# Tuning a minibinder against an Oscillospiraceae protein

The target is the large polyvalent protein associated domain-containing protein from Oscillospiraceae, possibly just one domain of it.

Target sequence: MNMKINLELGGVPRGYSFLLDGVELVKLDDDGEGSFVVTADALPNTVPFCNDEEVEAPNNYQGSNLHHIIEDWAESRPNLYEALLEREIDLTTMDGMTDYGKPQLSLRSLTVDEYRKYRRFIPLTSRAYWLATGWATLRSPRSNYDYAYYVNTSGALNDNYVRSANDYCPRPAFYLKSEIVVSMSVPSAVIAEGDGTLARYTDAELIKELWNRAGRE

Starting minibinder: NERYELIMSILKKAKDLSVEELAKLFIGAKNSNMSPEQKKEVYEAMLDYAEKMPENSPEKAELIKAIKASL

Here is the predicted structure of the unmutated complex.
Amino acid sequence: MNMKINLELGGVPRGYSFLLDGVELVKLDDDGEGSFVVTADALPNTVPFCNDEEVEAPNNYQGSNLHHIIEDWAESRPNLYEALLEREIDLTTMDGMTDYGKPQLSLRSLTVDEYRKYRRFIPLTSRAYWLATGWATLRSPRSNYDYAYYVNTSGALNDNYVRSANDYCPRPAFYLKSEIVVSMSVPSAVIAEGDGTLARYTDAELIKELWNRAGRE
Amino acid sequence: NERYELIMSILKKAKDLSVEELAKLFIGAKNSNMSPEQKKEVYEAMLDYAEKMPENSPEKAELIKAIKASL
């Protein structure tokens, strides 16, 4: 059984999970003020990246259907929402075009670059999920502004048509104030050594003695 | 050592450890294969944490005695 500890998010090591507003999140990085986190699993429902037929750049993440769904998801989670920080997201497409810029966003998805950078800390998911990174832009040498990247349940990267509605789920990623208090799960095996036979005996004796004395009051 | 770093991070950042939770961390540290130097640093951090706990209970006093005896 895992011990749960309330601590400042800044104290959660990379790769460790914690709870906030009933959401399980994983710590990926810390820049001093803010902690970069991702949901432990993808959200349960598939969505298209883009569902607007009149938009000129369907794979531009900012203001997309995918982006709005993640914003809506966060609004029902008040402690999470209040702790959000704005940070730059690099929307450079896979082919290197910078048309979509580096907007300041509070709520978003991982980019391909971030997925690669933090891969060893990002858990595999039960459902495939969209990334924020488009394949190319209208101005690319080979225009391909209808495709964005996703991650399979195996962790493999590929791209697909942004209007695919039944294949990929959102996976929110964002910065939170590192000063907030969260509930971290600490596996007892990380603290204890070996099979724990002697440690369990000693633990039980010490805990019993502490509580026996409390019972006298 | 990952245990050392985890325990030290908890002691620096945890807001409301109970006496029971601190005792579990102490027993885990005591029975670990951390170096004697790492254990000493952990025990000293545990004493600093305990001094800041608002609770003033016999259980806390007994835990403090046990930690000091391990220094």

Every structure here, and every call on whether a mutation helps, hurts or preserves binding, comes from computation rather than measurement.

## 1. K13Y

Binder K13, in helix 1, lies against target L7 and G11 and makes both a salt bridge and a backbone hydrogen bond with target E8. Set against the starting design, the predicted affinity of K13Y comes out ahead, making it the current lead.

Tyrosine gives up the salt bridge but keeps the backbone bond and rests against all three target residues. A broad ring probably suits this patch better than a flexible, charged chain. Elsewhere, binder E62 loses contact with target R213.

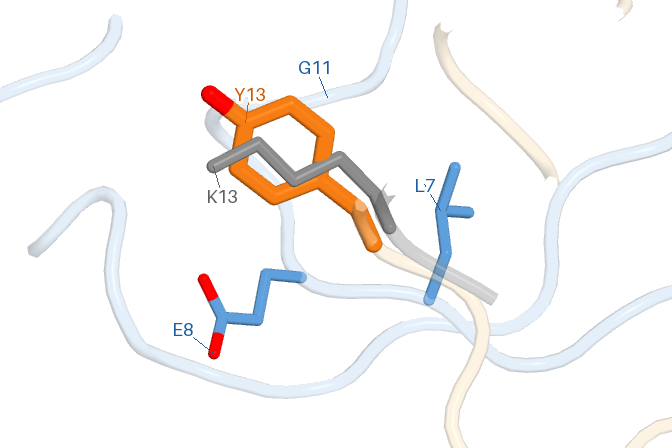
K13Y beside target L7, E8 and G11, with the old side chain in gray, the new one in orange and target residues in blue. Only one of the repeated predictions is pictured each time, with dashes for its possible hydrogen bonds; the description keeps to bonds found in a majority of the models.

## 2. L25V

Binder L25, in helix 2, touches target M3 and I191. Shortening it to valine makes no real difference to predicted complex formation, and the lead keeps leucine.

Valine only grazes I191, and binder R3, L17 and K24 each lose a contact too. Leucine's full reach seems to be dispensable.

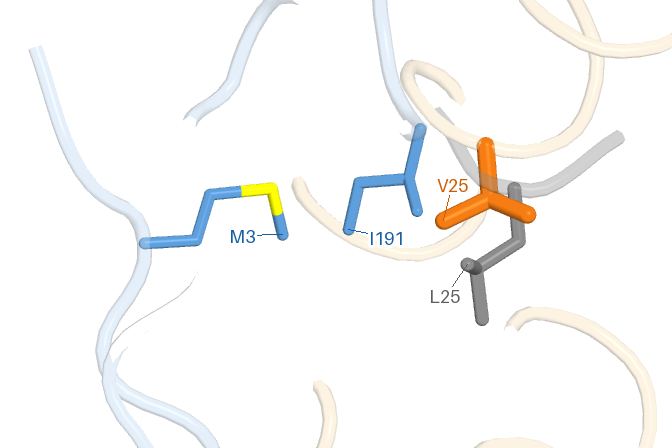
L25V with target M3 and I191.

## 3. Y13K and E62V

This variant returns binder Y13, which covers target L7, E8 and G11, to lysine, and changes E62, which brushes target L210 from helix 4, to valine. With both installed, the binder is predicted to be inferior, so neither is kept.

The E8 salt bridge returns, V62 meets target W211, and binder I10 and L63 gain contacts. Given variant 1, losing tyrosine is the likely culprit, though E62V is never tested alone.

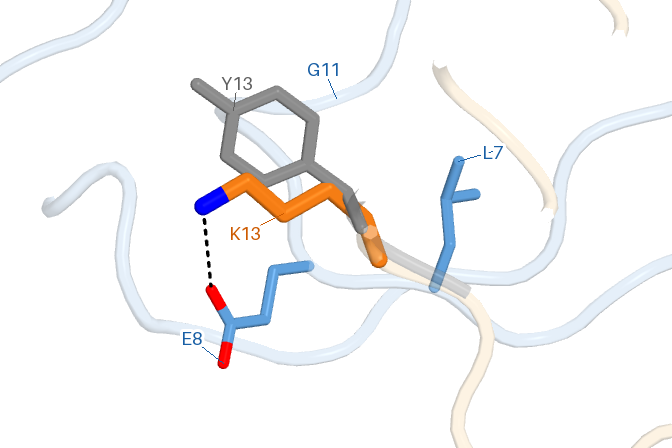
Y13K with target L7, E8 and G11.

## 4. L25G

Here binder L25 loses the whole side chain that reaches target M3 and I191. L25G is expected to leave the binder holding the target far less tightly, and it is discarded.

Glycine hardly touches I191, and binder K24 loses target M3. Both also happen with the tolerated valine, so those contacts don't explain the gap. More likely, glycine destabilizes helix 2 or leaves a cavity that valine still partly fills.

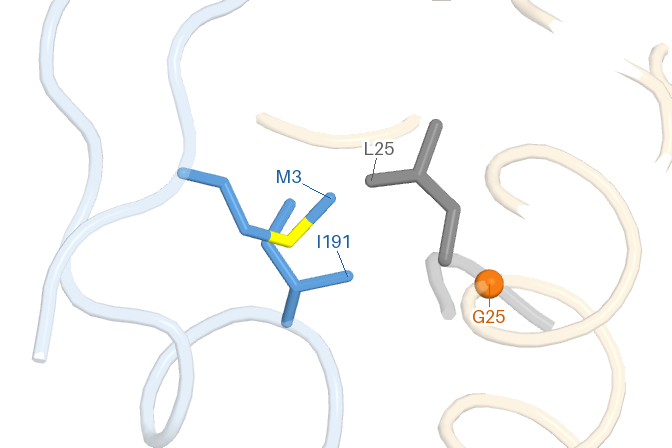
L25G with target M3 and I191.

## 5. R3E

Binder R3, in helix 1, hydrogen-bonds to the backbone of target A189 and V190 and forms a salt bridge with target E193. The computed affinity of R3E comes out even with the current lead, which stays unchanged.

Glutamate merely skims A189 and V190, while binder I7 picks up V190. Since reversing the charge is tolerated, arginine's polar contacts probably bring little net benefit.

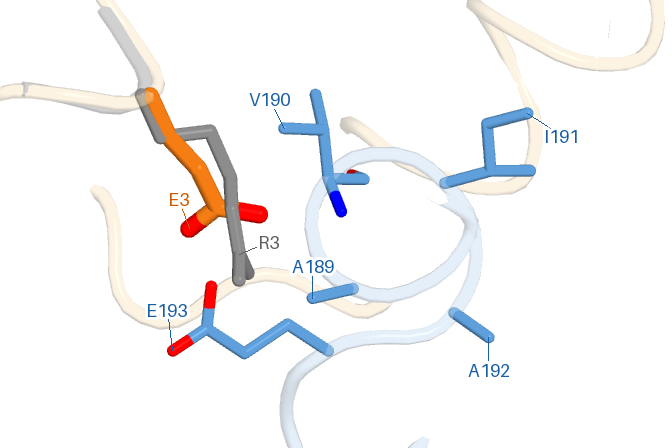
R3E beside the target stretch from A189 to E193.

## 6. K24H

Binder K24, in helix 2, rests against target M3 and I207. The predicted consequence of K24H for complex formation is a loss, so lysine stays.

Histidine keeps M3 and gains target M1 but gives up I207. Lysine's long, flexible chain may bridge M3 and I207 in a way the compact ring cannot.

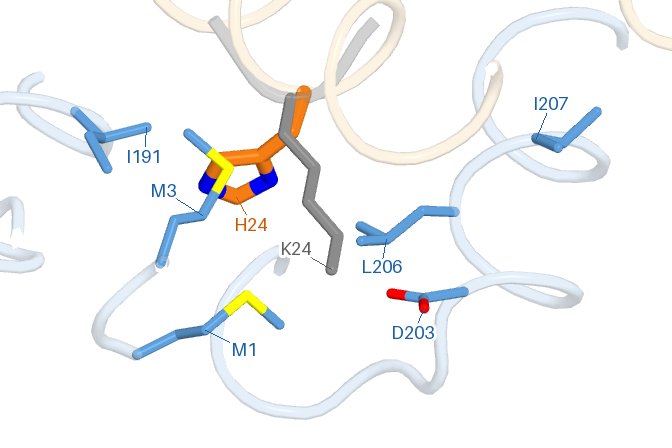
K24H among target residues including M1, M3 and I207.

## 7. S9T

Binder S9, in helix 1, hydrogen-bonds to the backbone of target G11. With S9T installed, the model predicts a poorer binder, and the mutation is dropped.

Threonine touches G11 without making that bond, and binder Y13 loses both its backbone bond and its packing with target E8. The extra methyl probably crowds a close fit, disturbing a neighbor one helical turn away.

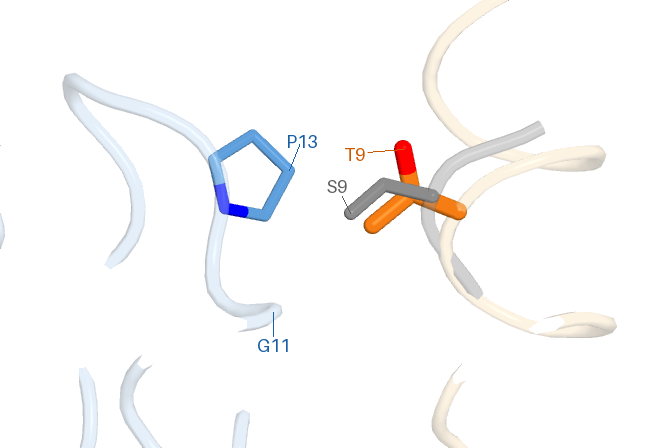
S9T with target G11 and P13.

## 8. R3P

Proline now replaces binder R3, the partner of target A189, V190 and E193. R3P is predicted to bind about as tightly as the current lead and is not adopted.

Proline makes only a glancing contact with V190. Binder N31 gains a backbone bond with target G194, while binder K15 and D16 lose their hydrogen bonds to target N6. Proline is often tolerated in a helix's first turn, and arginine again looks replaceable.

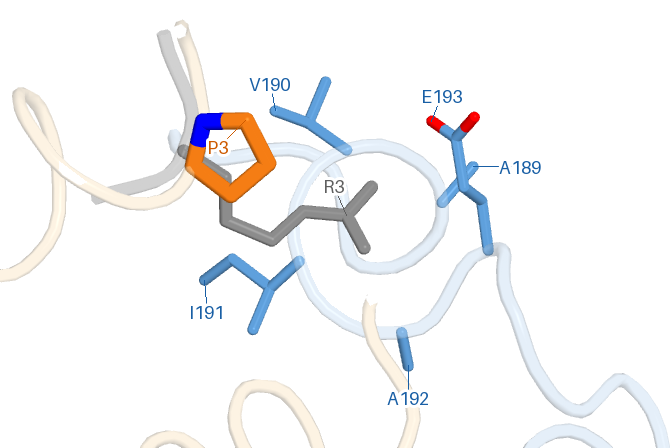
R3P alongside target A189 through E193.

## 9. Y13L

Binder Y13 covers target L7, E8 and G11 and holds a backbone bond to E8. The predicted affinity of Y13L falls far behind the current lead, so tyrosine stays.

The variant cannot be placed reliably on the target, leaving no contacts to interpret. Hydrophobicity alone seems insufficient, and branched leucine may fit this site worse than either a flat ring or a slender lysine.

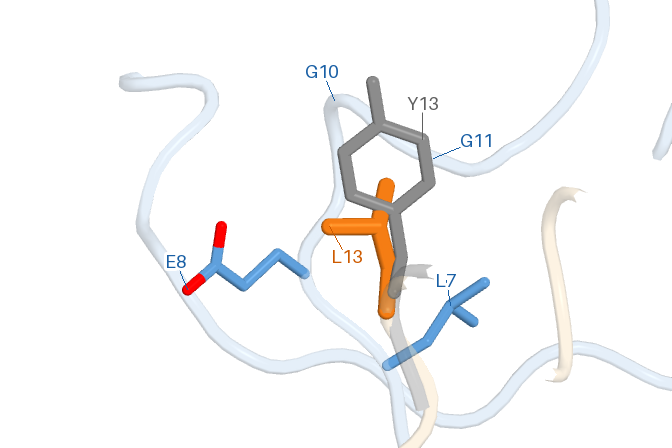
Y13L with target L7, E8, G10 and G11.

## 10. R3L and A23Y

Leucine replaces binder R3, with its bonds to target A189, V190 and E193, and tyrosine replaces A23, which just reaches target I207 from helix 2. The pair brings a predicted gain in complex formation and becomes the current lead.

The binder shifts on the target. L3 settles against target G194, and binder E2 gains a hydrogen bond to the backbone of target T197 and a salt bridge with target R200. Y23 makes no consistent target contact, and binder E59 loses target W211. The new E2 anchor plausibly explains the gain, but this variant cannot assign it to either mutation.

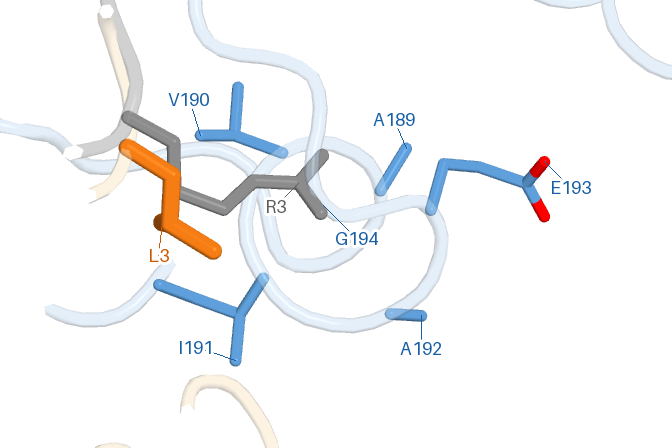
R3L beside the target stretch from A189 to G194.

## 11. E2I

Binder E2, at the start of helix 1, touches target G196, bonds to the T197 backbone and pairs with R200. With E2I installed, the binder is expected to be weaker, so glutamate remains.

Isoleucine loses all three and only brushes target Y16. It can neither hydrogen-bond through its side chain nor complement arginine's charge, which supports E2 acting as an anchor.

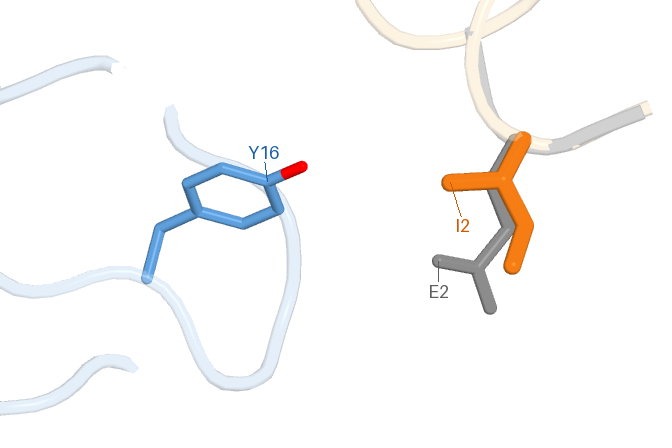
E2I near target Y16, with the old binder superimposed on the new pose.

## 12. L3Q

Binder L3 sits against target G194. L3Q probably leaves the binder less tightly bound, according to the model, and is set aside.

The pose moves again. Glutamine bonds to the backbone of target A189, and binder Q3, L6 and I7 all touch target V190. However, binder E2 loses T197 and R200, and binder E20 comes close to the like-charged target D203. As Y23 is still present, leucine itself seems to help hold the pose that lets E2 engage.

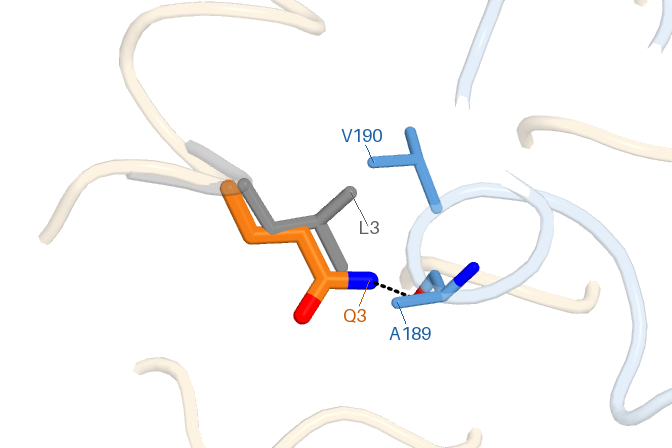
L3Q with target A189 and V190, the old binder overlaid on the new pose.

## 13. L6V

Binder L6, in helix 1, nestles against target P13, Y16 and M184. The modelled affinity of L6V comes out behind the current lead, so leucine is retained.

Valine keeps P13 and Y16 but falls short of M184. It probably underfills this hydrophobic patch, and its branching close to the backbone is also less favorable in a helix.

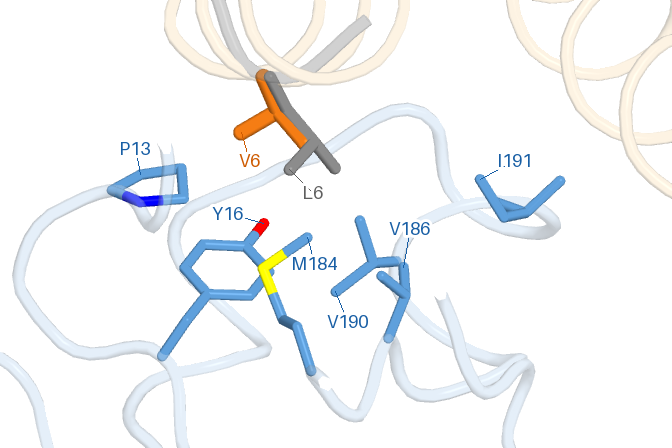
L6V among target residues including P13, Y16 and M184.

## 14. Y13M and L25Y

Methionine replaces binder Y13, which lies over target L7, E8 and G11, and tyrosine replaces L25, which now touches target M3. The predicted consequence for complex formation is a large loss, and both are discarded.

No trustworthy pose emerges. Variant 9 casts suspicion on removing Y13, but a bulky ring at 25 could also be responsible, and the two effects cannot be separated.

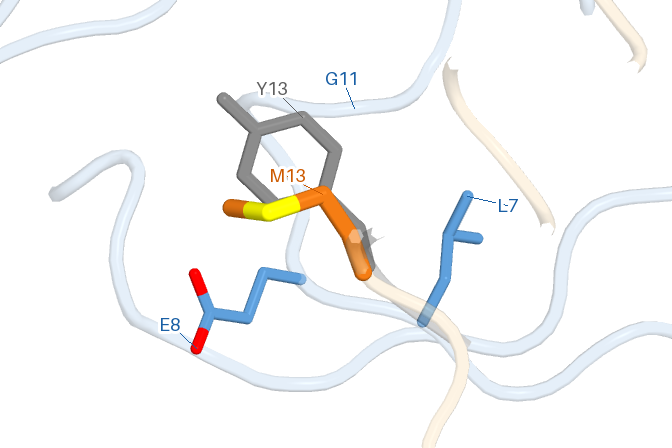
Y13M with target L7, E8 and G11, the variant placed on the earlier design's pose.

## 15. Y13E

Glutamate now takes the place of binder Y13 over target L7, E8 and G11. With Y13E installed, the binder is predicted to be far inferior, and the lead keeps tyrosine.

Glutamate retains only the L7 contact and puts a negative charge beside E8. Repulsion probably adds to the cost of losing the ring.

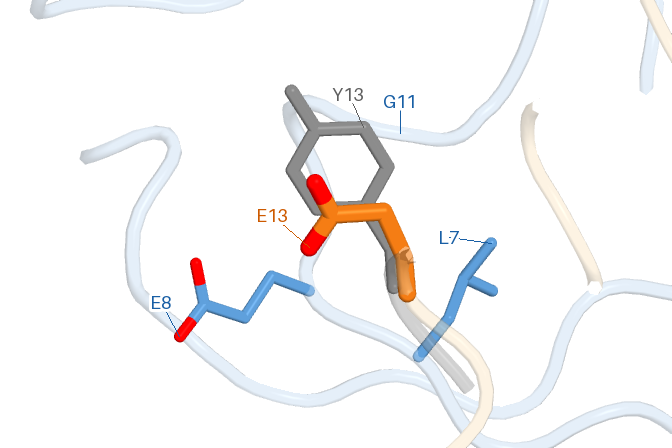
Y13E with target L7, E8 and G11.

## 16. K15T

Binder K15, in the loop after helix 1, makes a backbone hydrogen bond with target N6, touches target V181 and forms a salt bridge with target E8. K15T is expected to bind more tightly and becomes the current lead.

Threonine keeps N6 and V181 and loses the salt bridge, so no new contact explains the gain. Threonine favors extended backbone shapes and may steady the loop against the target's strand.

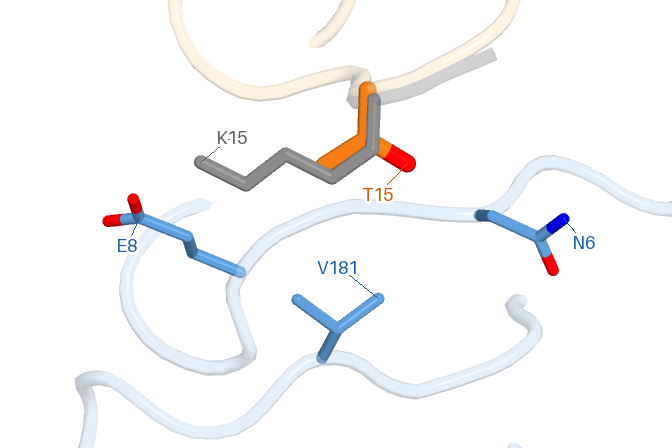
K15T with target N6, E8 and V181.

## 17. E21Q

Binder E21, in helix 2, lies against target M3. The predicted affinity of E21Q comes out ahead of the current lead, and the mutation is carried forward.

Glutamine keeps M3 and adds a hydrogen bond to the backbone of target K4. Its amide can donate a hydrogen bond, which a charged glutamate cannot, and it may also be easier to bury beside methionine.

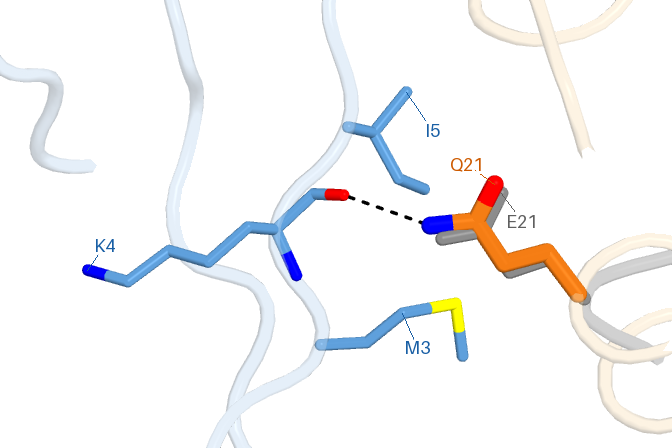
E21Q with target M3, K4 and I5.

## The resulting design

The best design is variant 17, carrying R3L, K13Y, K15T, E21Q and A23Y. It is predicted to bind far better than the starting design, with a confidently modelled interface.

Final sequence: NELYELIMSILKYATDLSVEQLYKLFIGAKNSNMSPEQKKEVYEAMLDYAEKMPENSPEKAELIKAIKASL

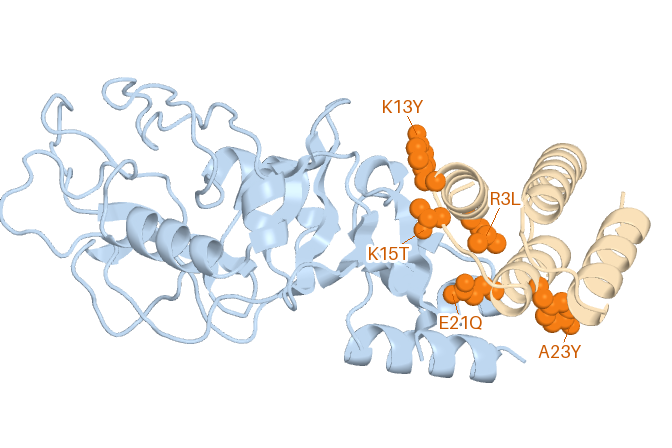
The final complex, with the target in pale blue, the binder in pale orange and side chains that differ from the start as orange spheres.

## What this target wants

The predictions favor a binder that follows the target's strand from M3 to E8. Binder Y13 and T15 make backbone bonds with target E8 and N6, binder D16 also bonds to N6, and Q21 reaches the target's K4 backbone. Tyrosine is the best residue tried at 13, threonine beats lysine at 15, and an amide beats an acid at 21. Salt bridges to target E8 appear dispensable.

On helix 1, the predictions favor glutamate at 2 for target T197 and R200, leucine at 3 against target G194, leucine at 6 for target P13 and Y16, and a small serine at 9 for the target's G11 backbone. Binder I10 and L17 add hydrophobic contact with target I5, though neither is varied, and the contribution of Y23 is unresolved.

The substitutions with the largest predicted costs are leucine or glutamate at 13, glycine at 25 (where valine is tolerated), and Y13M combined with L25Y. The predictions also argue against isoleucine at 2, replacing L3 with glutamine, valine at 6, threonine at 9 and histidine at 24.